# Designing a minibinder for ATG12

How does a small protein grip a surface that is both greasy and charged? This site on ATG12, a ubiquitin-like protein from Diptera, sets aromatic rings among lysines and polar groups, so any surface buried there must be weighed against the cost of stripping away water.

Target sequence: MADAEENQASLSTTNATDKDAAKICVLLNATGNVPIIKKRTWTVDPNKTVSWIQKFIHKYLKLDATEQIFLYVNQTFAPAPDQIIKNLYDCHGTNGKLVLYYCKNQAWG

Starting minibinder, 76 residues: GNIEKFIVYITTNEDVEIDLEYDEDDNLITVFIEDENGDLEIVTFYLSKKKRTKKKKKVKLGGREIVVDIDIKLVN

All structures and outcomes here are computed, and none has been measured in an experiment. Edits are always to the binder, and each variant is built from the best design so far and compared with it.

## 1. E17D/Y22L/F32L

Problem: What happens when E17D/Y22L/F32L shortens an acid in strand 2 and swaps aromatics for leucines in strands 2 and 3?

Solution: Computed binding goes up, and all three edits carry forward. The starting design has no reliable placement on the target, whereas L32 now rests against the target's helical W52 and F56. L22 only grazes target K39, and D17 has no lasting partner. The hydrophobic fit at 32 is a plausible cause, though it is not isolated.

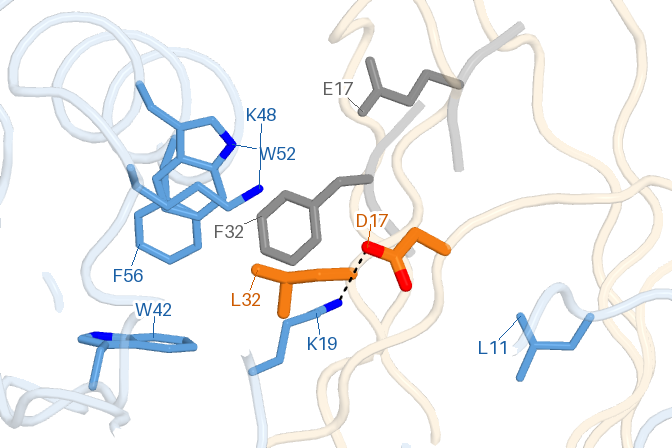
F32L and E17D, with old side chains in gray, new ones in orange, and target residues including W42, K48, W52 and F56 in blue. Here and below, any dashes link polar atoms that lie close in one sampled model; the text counts only contacts that most of the models share.

## 2. D15N/D19M

Problem: D15N/D19M removes negative charges from a loop and from strand 2. How does the design respond?

Solution: It is predicted to bind worse and no longer docks convincingly. D15 has no regular contact to lose, but D19 forms a salt bridge with target K23. Methionine cannot replace that charge pair, which may explain the decline.

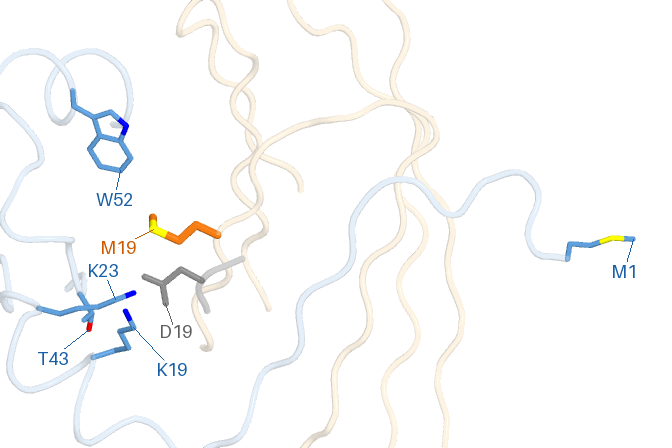
D19M with target residues including K23, T43 and W52.

## 3. E14K/I42L

Problem: What follows from E14K/I42L, which reverses a loop charge and moves a side-chain branch in strand 4?

Solution: Computed binding goes down. Leucine at 42 meets the same target residues as isoleucine, F56, K59 and Y60, while K14 brushes target N7 where E14 had no steady partner. The binder shifts, but these contacts do not explain the loss.

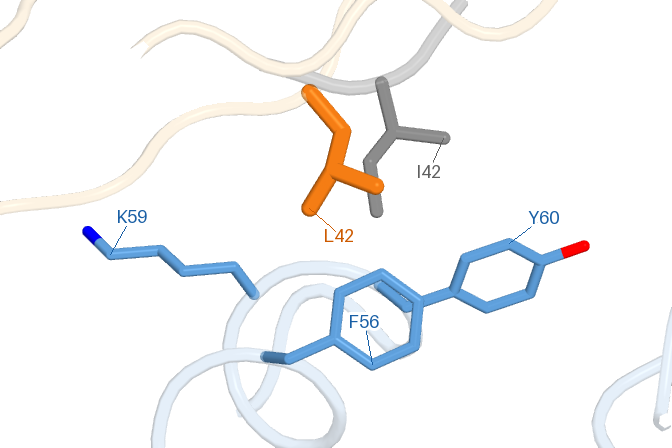
I42L with target F56, K59 and Y60.

## 4. E21N/T30I

Problem: E21N/T30I neutralizes an acid in strand 2 and makes strand 3 greasier. Which way does it go?

Solution: The pair is expected to enhance affinity and is kept. In a shifted pose, N21 gives up glutamate's salt bridge to target K39 but still lies against target K39 and W42 and hydrogen bonds to target T43. I30 keeps threonine's contact with target W42 and also reaches target Y60. The added nonpolar packing may outweigh the lost charge pair.

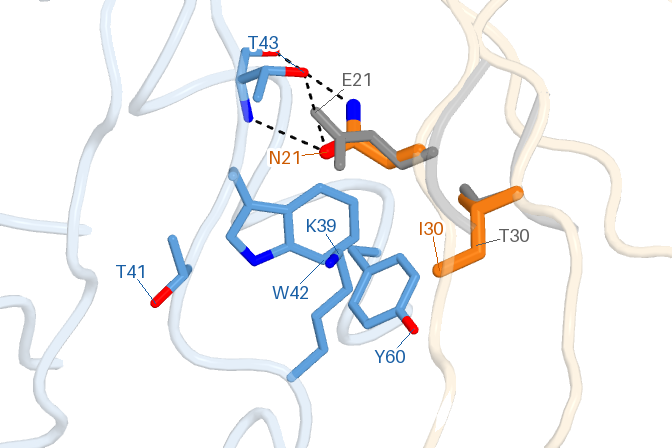
E21N and T30I with target K39, T41, W42, T43 and Y60.

## 5. L20G/I30K/E34K

Problem: Suppose L20G/I30K/E34K strips a side chain from strand 2 and puts two lysines in strand 3. What results?

Solution: This variant is predicted to bind far worse, with no dependable pose. The edits remove L20's packing on target A9, I30's on target W42 and Y60, and E34's salt bridge to target K48 and hydrogen bond to target W52. Lysines may be repelled by this lysine-rich surface, and glycine may loosen the strand.

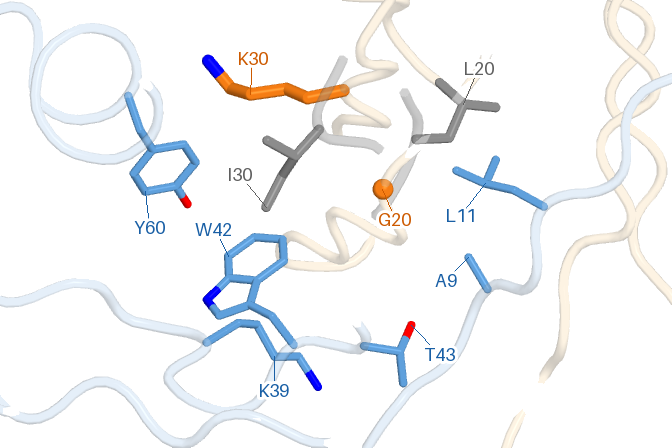
I30K and L20G with target residues including A9, W42 and Y60.

## 6. F6R/Y9W

Problem: What does F6R/Y9W do by placing a charge and a larger ring in strand 1?

Solution: Computed binding falls sharply, and the binder's placement becomes uncertain. Beforehand, F6 only skims target L11 and Y9 leans on target Q8. Such modest contacts hardly account for so large a loss, so the binder's own fold may be disturbed.

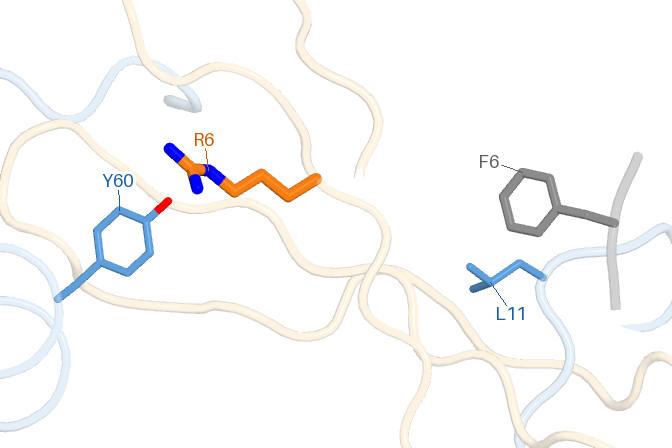
F6R, with the variant laid onto the earlier design's pose, and target L11 and Y60.

## 7. E41Q/I42L

Problem: E41Q/I42L turns an acid into its amide and its strand 4 neighbor into an isomer. What is the effect?

Solution: It is expected to reduce affinity greatly, and no clear pose remains. E41 packs against target K59 and forms a salt bridge that glutamine cannot make. I42L also appears in variant 3, where the loss is milder, so the missing charge may add to a poorer fit against target F56, K59 and Y60.

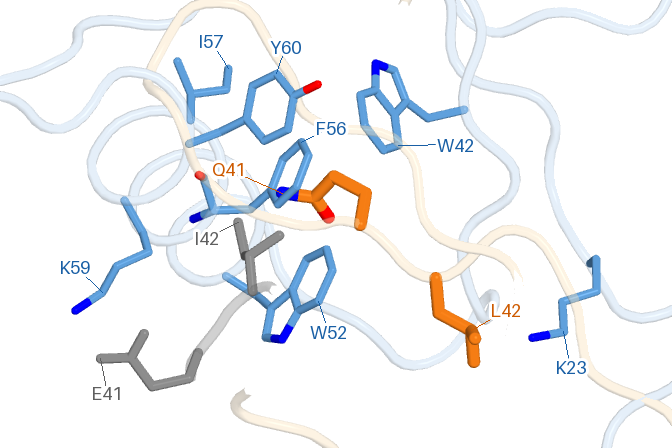
I42L and E41Q, laid onto the earlier design's pose, with target residues including F56, K59 and Y60.

## 8. I10Y/L20K/I42V

Problem: How does I10Y/L20K/I42V fare, with a ring in strand 1, a charge in strand 2 and a smaller side chain in strand 4?

Solution: Predicted binding is much worse, without a trustworthy pose. I10 lightly touches target A4, N7 and Q8, L20 sits against target A9, and I42 covers target F56, K59 and Y60. Valine may underfill that last patch, or the other edits may upset the binder's sheet.

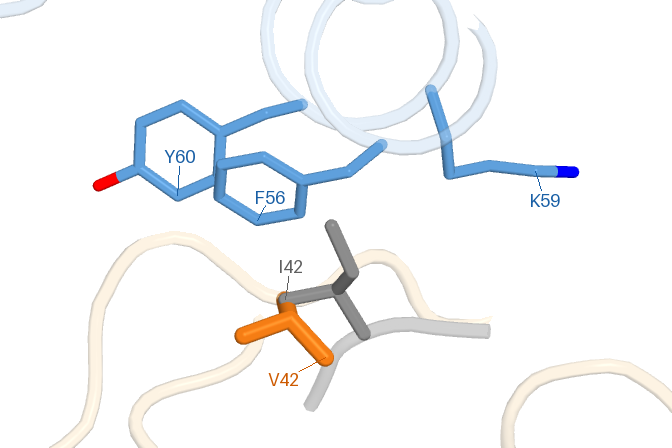
I42V, laid onto the earlier design's pose, with target F56, K59 and Y60.

## 9. I10K/L40Y

Problem: I10K/L40Y brings lysine to strand 1 and tyrosine to strand 4. What should we expect?

Solution: Computed binding drops steeply, and the binder finds no settled position. L40 nestles against target W52, K55 and F56, where a rigid, bulkier tyrosine may not fit. I10 makes only glancing contacts, but both variants that replace it do badly, so it could matter structurally.

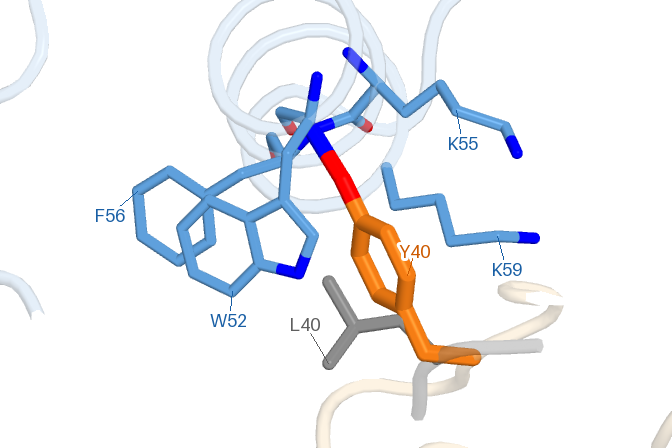
L40Y with target W52, K55, F56 and K59.

## 10. F6P/D19E

Problem: What comes of F6P/D19E, a proline in strand 1 and a longer acid in strand 2?

Solution: Computed binding is about level, and the edits are not kept. E19 retains the salt bridge to target K23, stays near the like charge of target D45, and adds packing on target K48. P6 loses a faint touch on target L11, and as the pose shifts, binder N21 loses a hydrogen bond to target T43. Gains and losses may cancel.

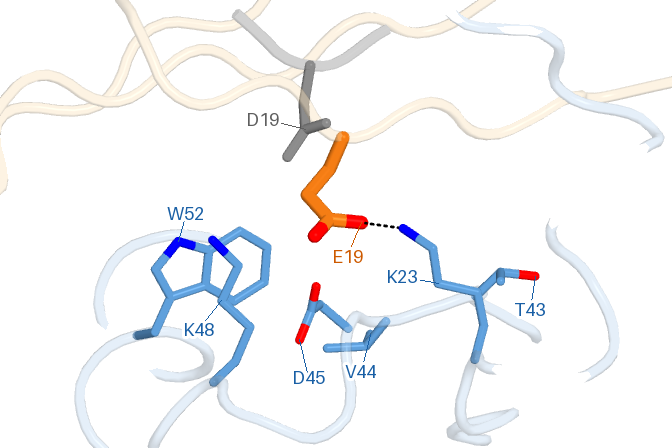
D19E with target residues including K23, D45 and K48.

## 11. Y9M/L32I

Problem: Y9M/L32I trades a ring for a flexible chain in strand 1 and moves a branch in strand 3. What changes?

Solution: The variant is predicted to bind far better and becomes the best design so far. M9 grazes target S10 in place of tyrosine's packing on target Q8, while I32 meets target W52 and F56 as leucine did. The binder shifts: its D19 leaves target K23 to pair with target K48 and rest on target W52, and its E34 loses its bonds to those two residues. Isoleucine's preference for strands, or the loss of tyrosine's bulk, may allow better seating; neither edit is tested alone.

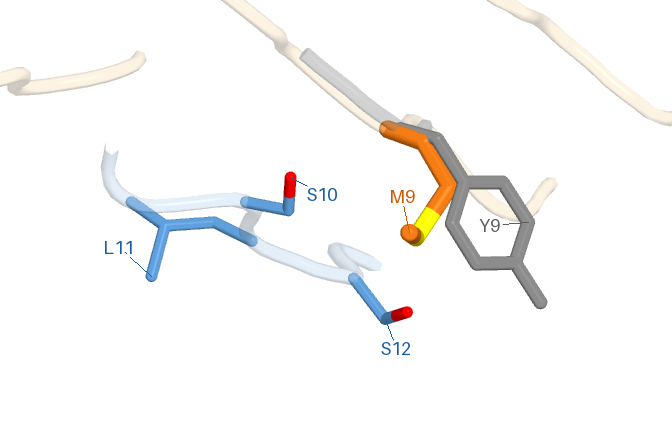
Y9M, with the old binder laid onto the new pose, and target S10, L11 and S12.

## 12. K5I/E24M

Problem: What if K5I/E24M makes two charged loop residues hydrophobic?

Solution: Expected affinity is essentially unchanged, so the variant is set aside. Neither residue at 5 holds on to the target, and M24 loses only a slight touch on target N15. Hydrophobic groups presumably offer little without a surface to bury against.

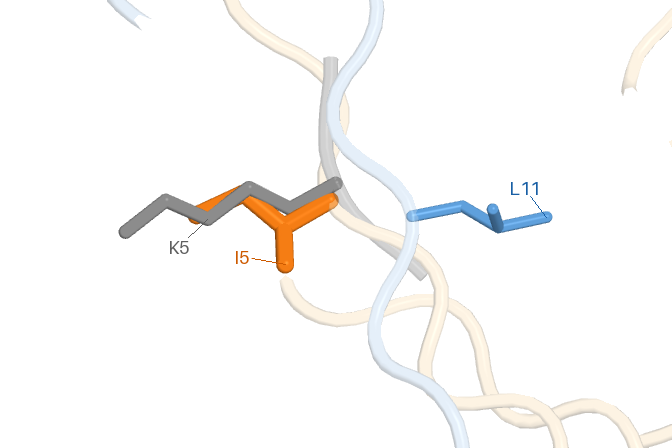
K5I, with the old binder laid onto the new pose, and target T14.

## 13. I7V/D19Q/G38A

Problem: I7V/D19Q/G38A trims a strand 1 side chain, removes a strand 2 charge and adds a methyl in strand 4. Where does that lead?

Solution: Computed binding goes down a long way. Q19 hydrogen bonds to the backbone of target T43 but gives up aspartate's contacts with target K48 and W52. Position 7 trades a light touch on target S12 for target Q8 and A9, and A38 keeps the backbone hydrogen bond to target K55. The shifted binder gains contacts through its D25 and I29, yet loses the links from its D17, N21 and L22 to target K48, T43 and K39, respectively. A loosened strand 2 is a likely cause.

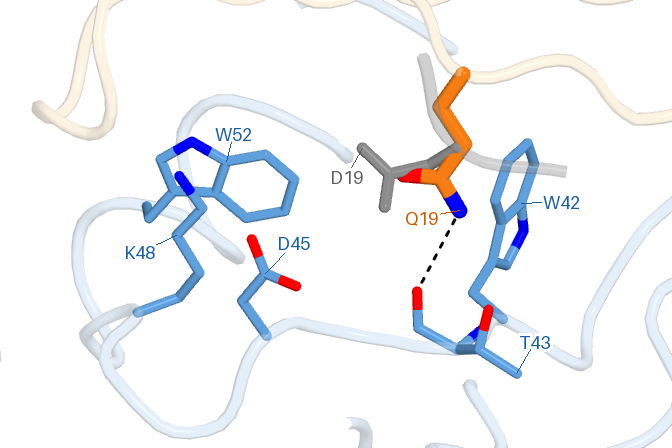
D19Q with target W42, T43, D45, K48 and W52.

## 14. D19Y/E41L

Problem: What happens when D19Y/E41L replaces acids in strands 2 and 4 with uncharged side chains?

Solution: The edits are expected to reduce affinity. Y19 packs against target D45, K48 and W52, with a hydrogen bond to that lysine replacing the salt bridge. L41 loses hold of target K59. Binder D17 also loses its bridge to target K48, while binder E34 moves from target K55 to target K48 and W52. The new contacts apparently do not repay the lost charge pairs.

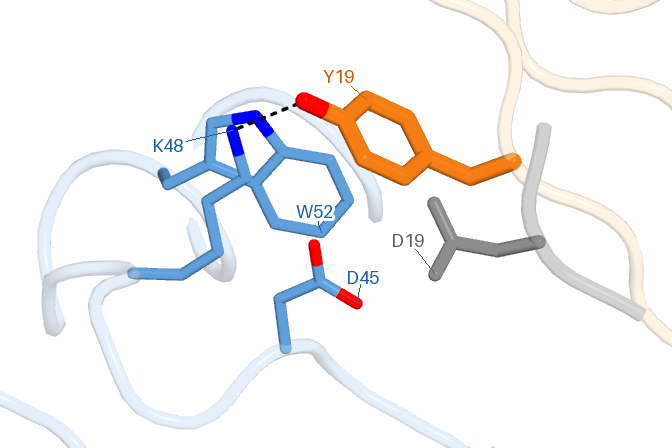
D19Y with target D45, K48 and W52.

## 15. E4K/D19K

Problem: E4K/D19K reverses charges in a loop and in strand 2. How does it compare?

Solution: It is predicted to bind worse. K19 turns the repulsion from target D45 into a salt bridge, but abandons target K48 and W52. K4 loses a marginal contact with target N15, the pose shifts, and binder E34 again swaps target K55 for target K48 and W52. Extra positive charge may cost more near the target's lysines than one new pair returns.

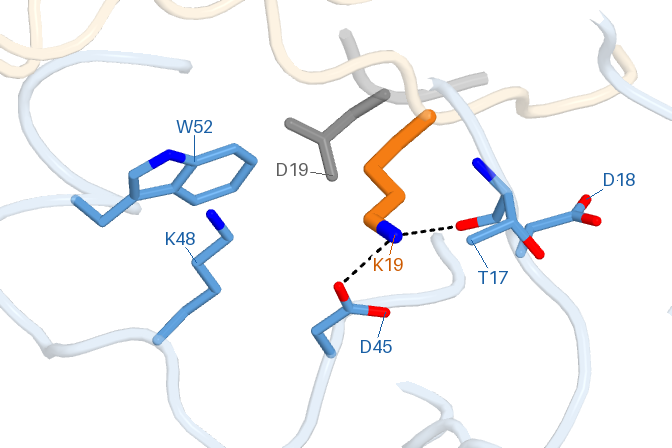
D19K with target residues including D45, K48 and W52.

## 16. K5E/E14V/E36K

Problem: What is the result of redistributing loop charges through K5E/E14V/E36K?

Solution: Computed binding holds roughly steady, and the best design so far stays. Positions 5 and 36 have no persistent contact before or after, and V14 brushes target N7 just as glutamate does. These charges seem too peripheral to matter much.

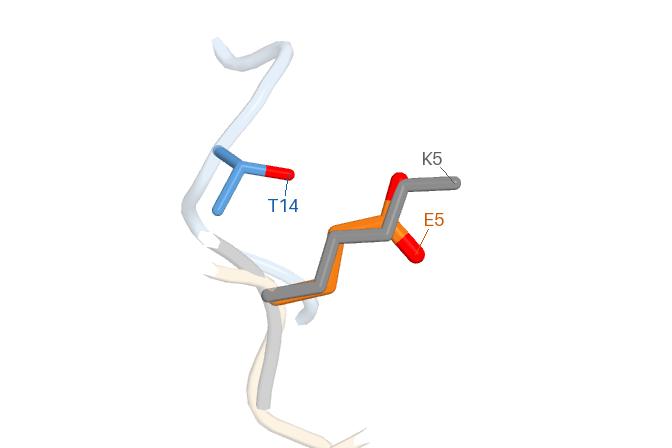
K5E, with the old binder laid onto the new pose, and target T14.

## 17. I18R/D26E

Problem: I18R/D26E puts arginine in strand 2 and lengthens a loop acid. What follows?

Solution: A large reduction in affinity is predicted, and the binder adopts a different pose. I18's packing on target A9 and D26's salt bridge to target K38 both vanish, and neither replacement finds a stable partner. Arginine probably suits the small nonpolar contact poorly, though either edit could be responsible.

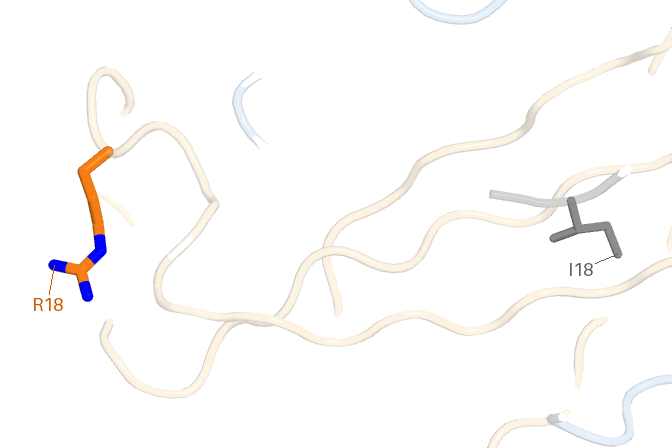
I18R, with the old binder laid onto the new pose and no target residue near enough to draw.

## What this target wants from a binder

The best design overall is variant 11, which is predicted to bind far better than the start and has a confidently modeled interface. It carries Y9M/E17D/E21N/Y22L/T30I/F32I.

Final sequence: GNIEKFIVMITTNEDVDIDLNLDEDDNLIIVIIEDENGDLEIVTFYLSKKKRTKKKKKVKLGGREIVVDIDIKLVN

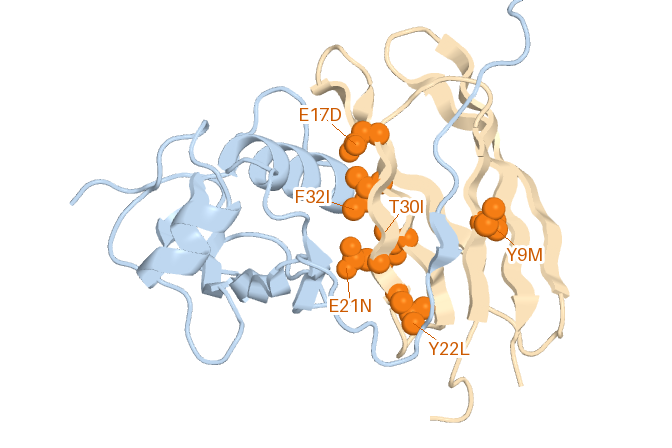
The whole final complex, with the target pale blue, the binder pale orange and side chains that differ from the start as orange spheres.

The predictions favor branched aliphatic side chains against the target's aromatic rings. Binder I30 covers target W42, binder I32 and L40 share target W52 and F56, and binder I42 meets target F56 and Y60. Shape appears to matter, since every variant with leucine or valine at 42, or tyrosine at 40, has lower computed binding.

Around that patch, they favor acids facing lysines: binder D17 and D19 with target K48, and binder D26, E34 and E41 with target K38, K55 and K59, respectively. At 19, only the variant that keeps an acid maintains computed binding, despite nearby target D45. Hydrogen bonds add alignment, joining binder N21 to the backbone of target T43, and the binder backbone at L22 and G38 to target K39 and K55.

The predictions disfavor removing the acids at 19 and 41 and putting positive charge at the hydrophobic positions 10, 18, 20 and 30, while loop positions 5, 24 and 36 appear tolerant. Because every variant combines edits, each of these preferences remains an inference.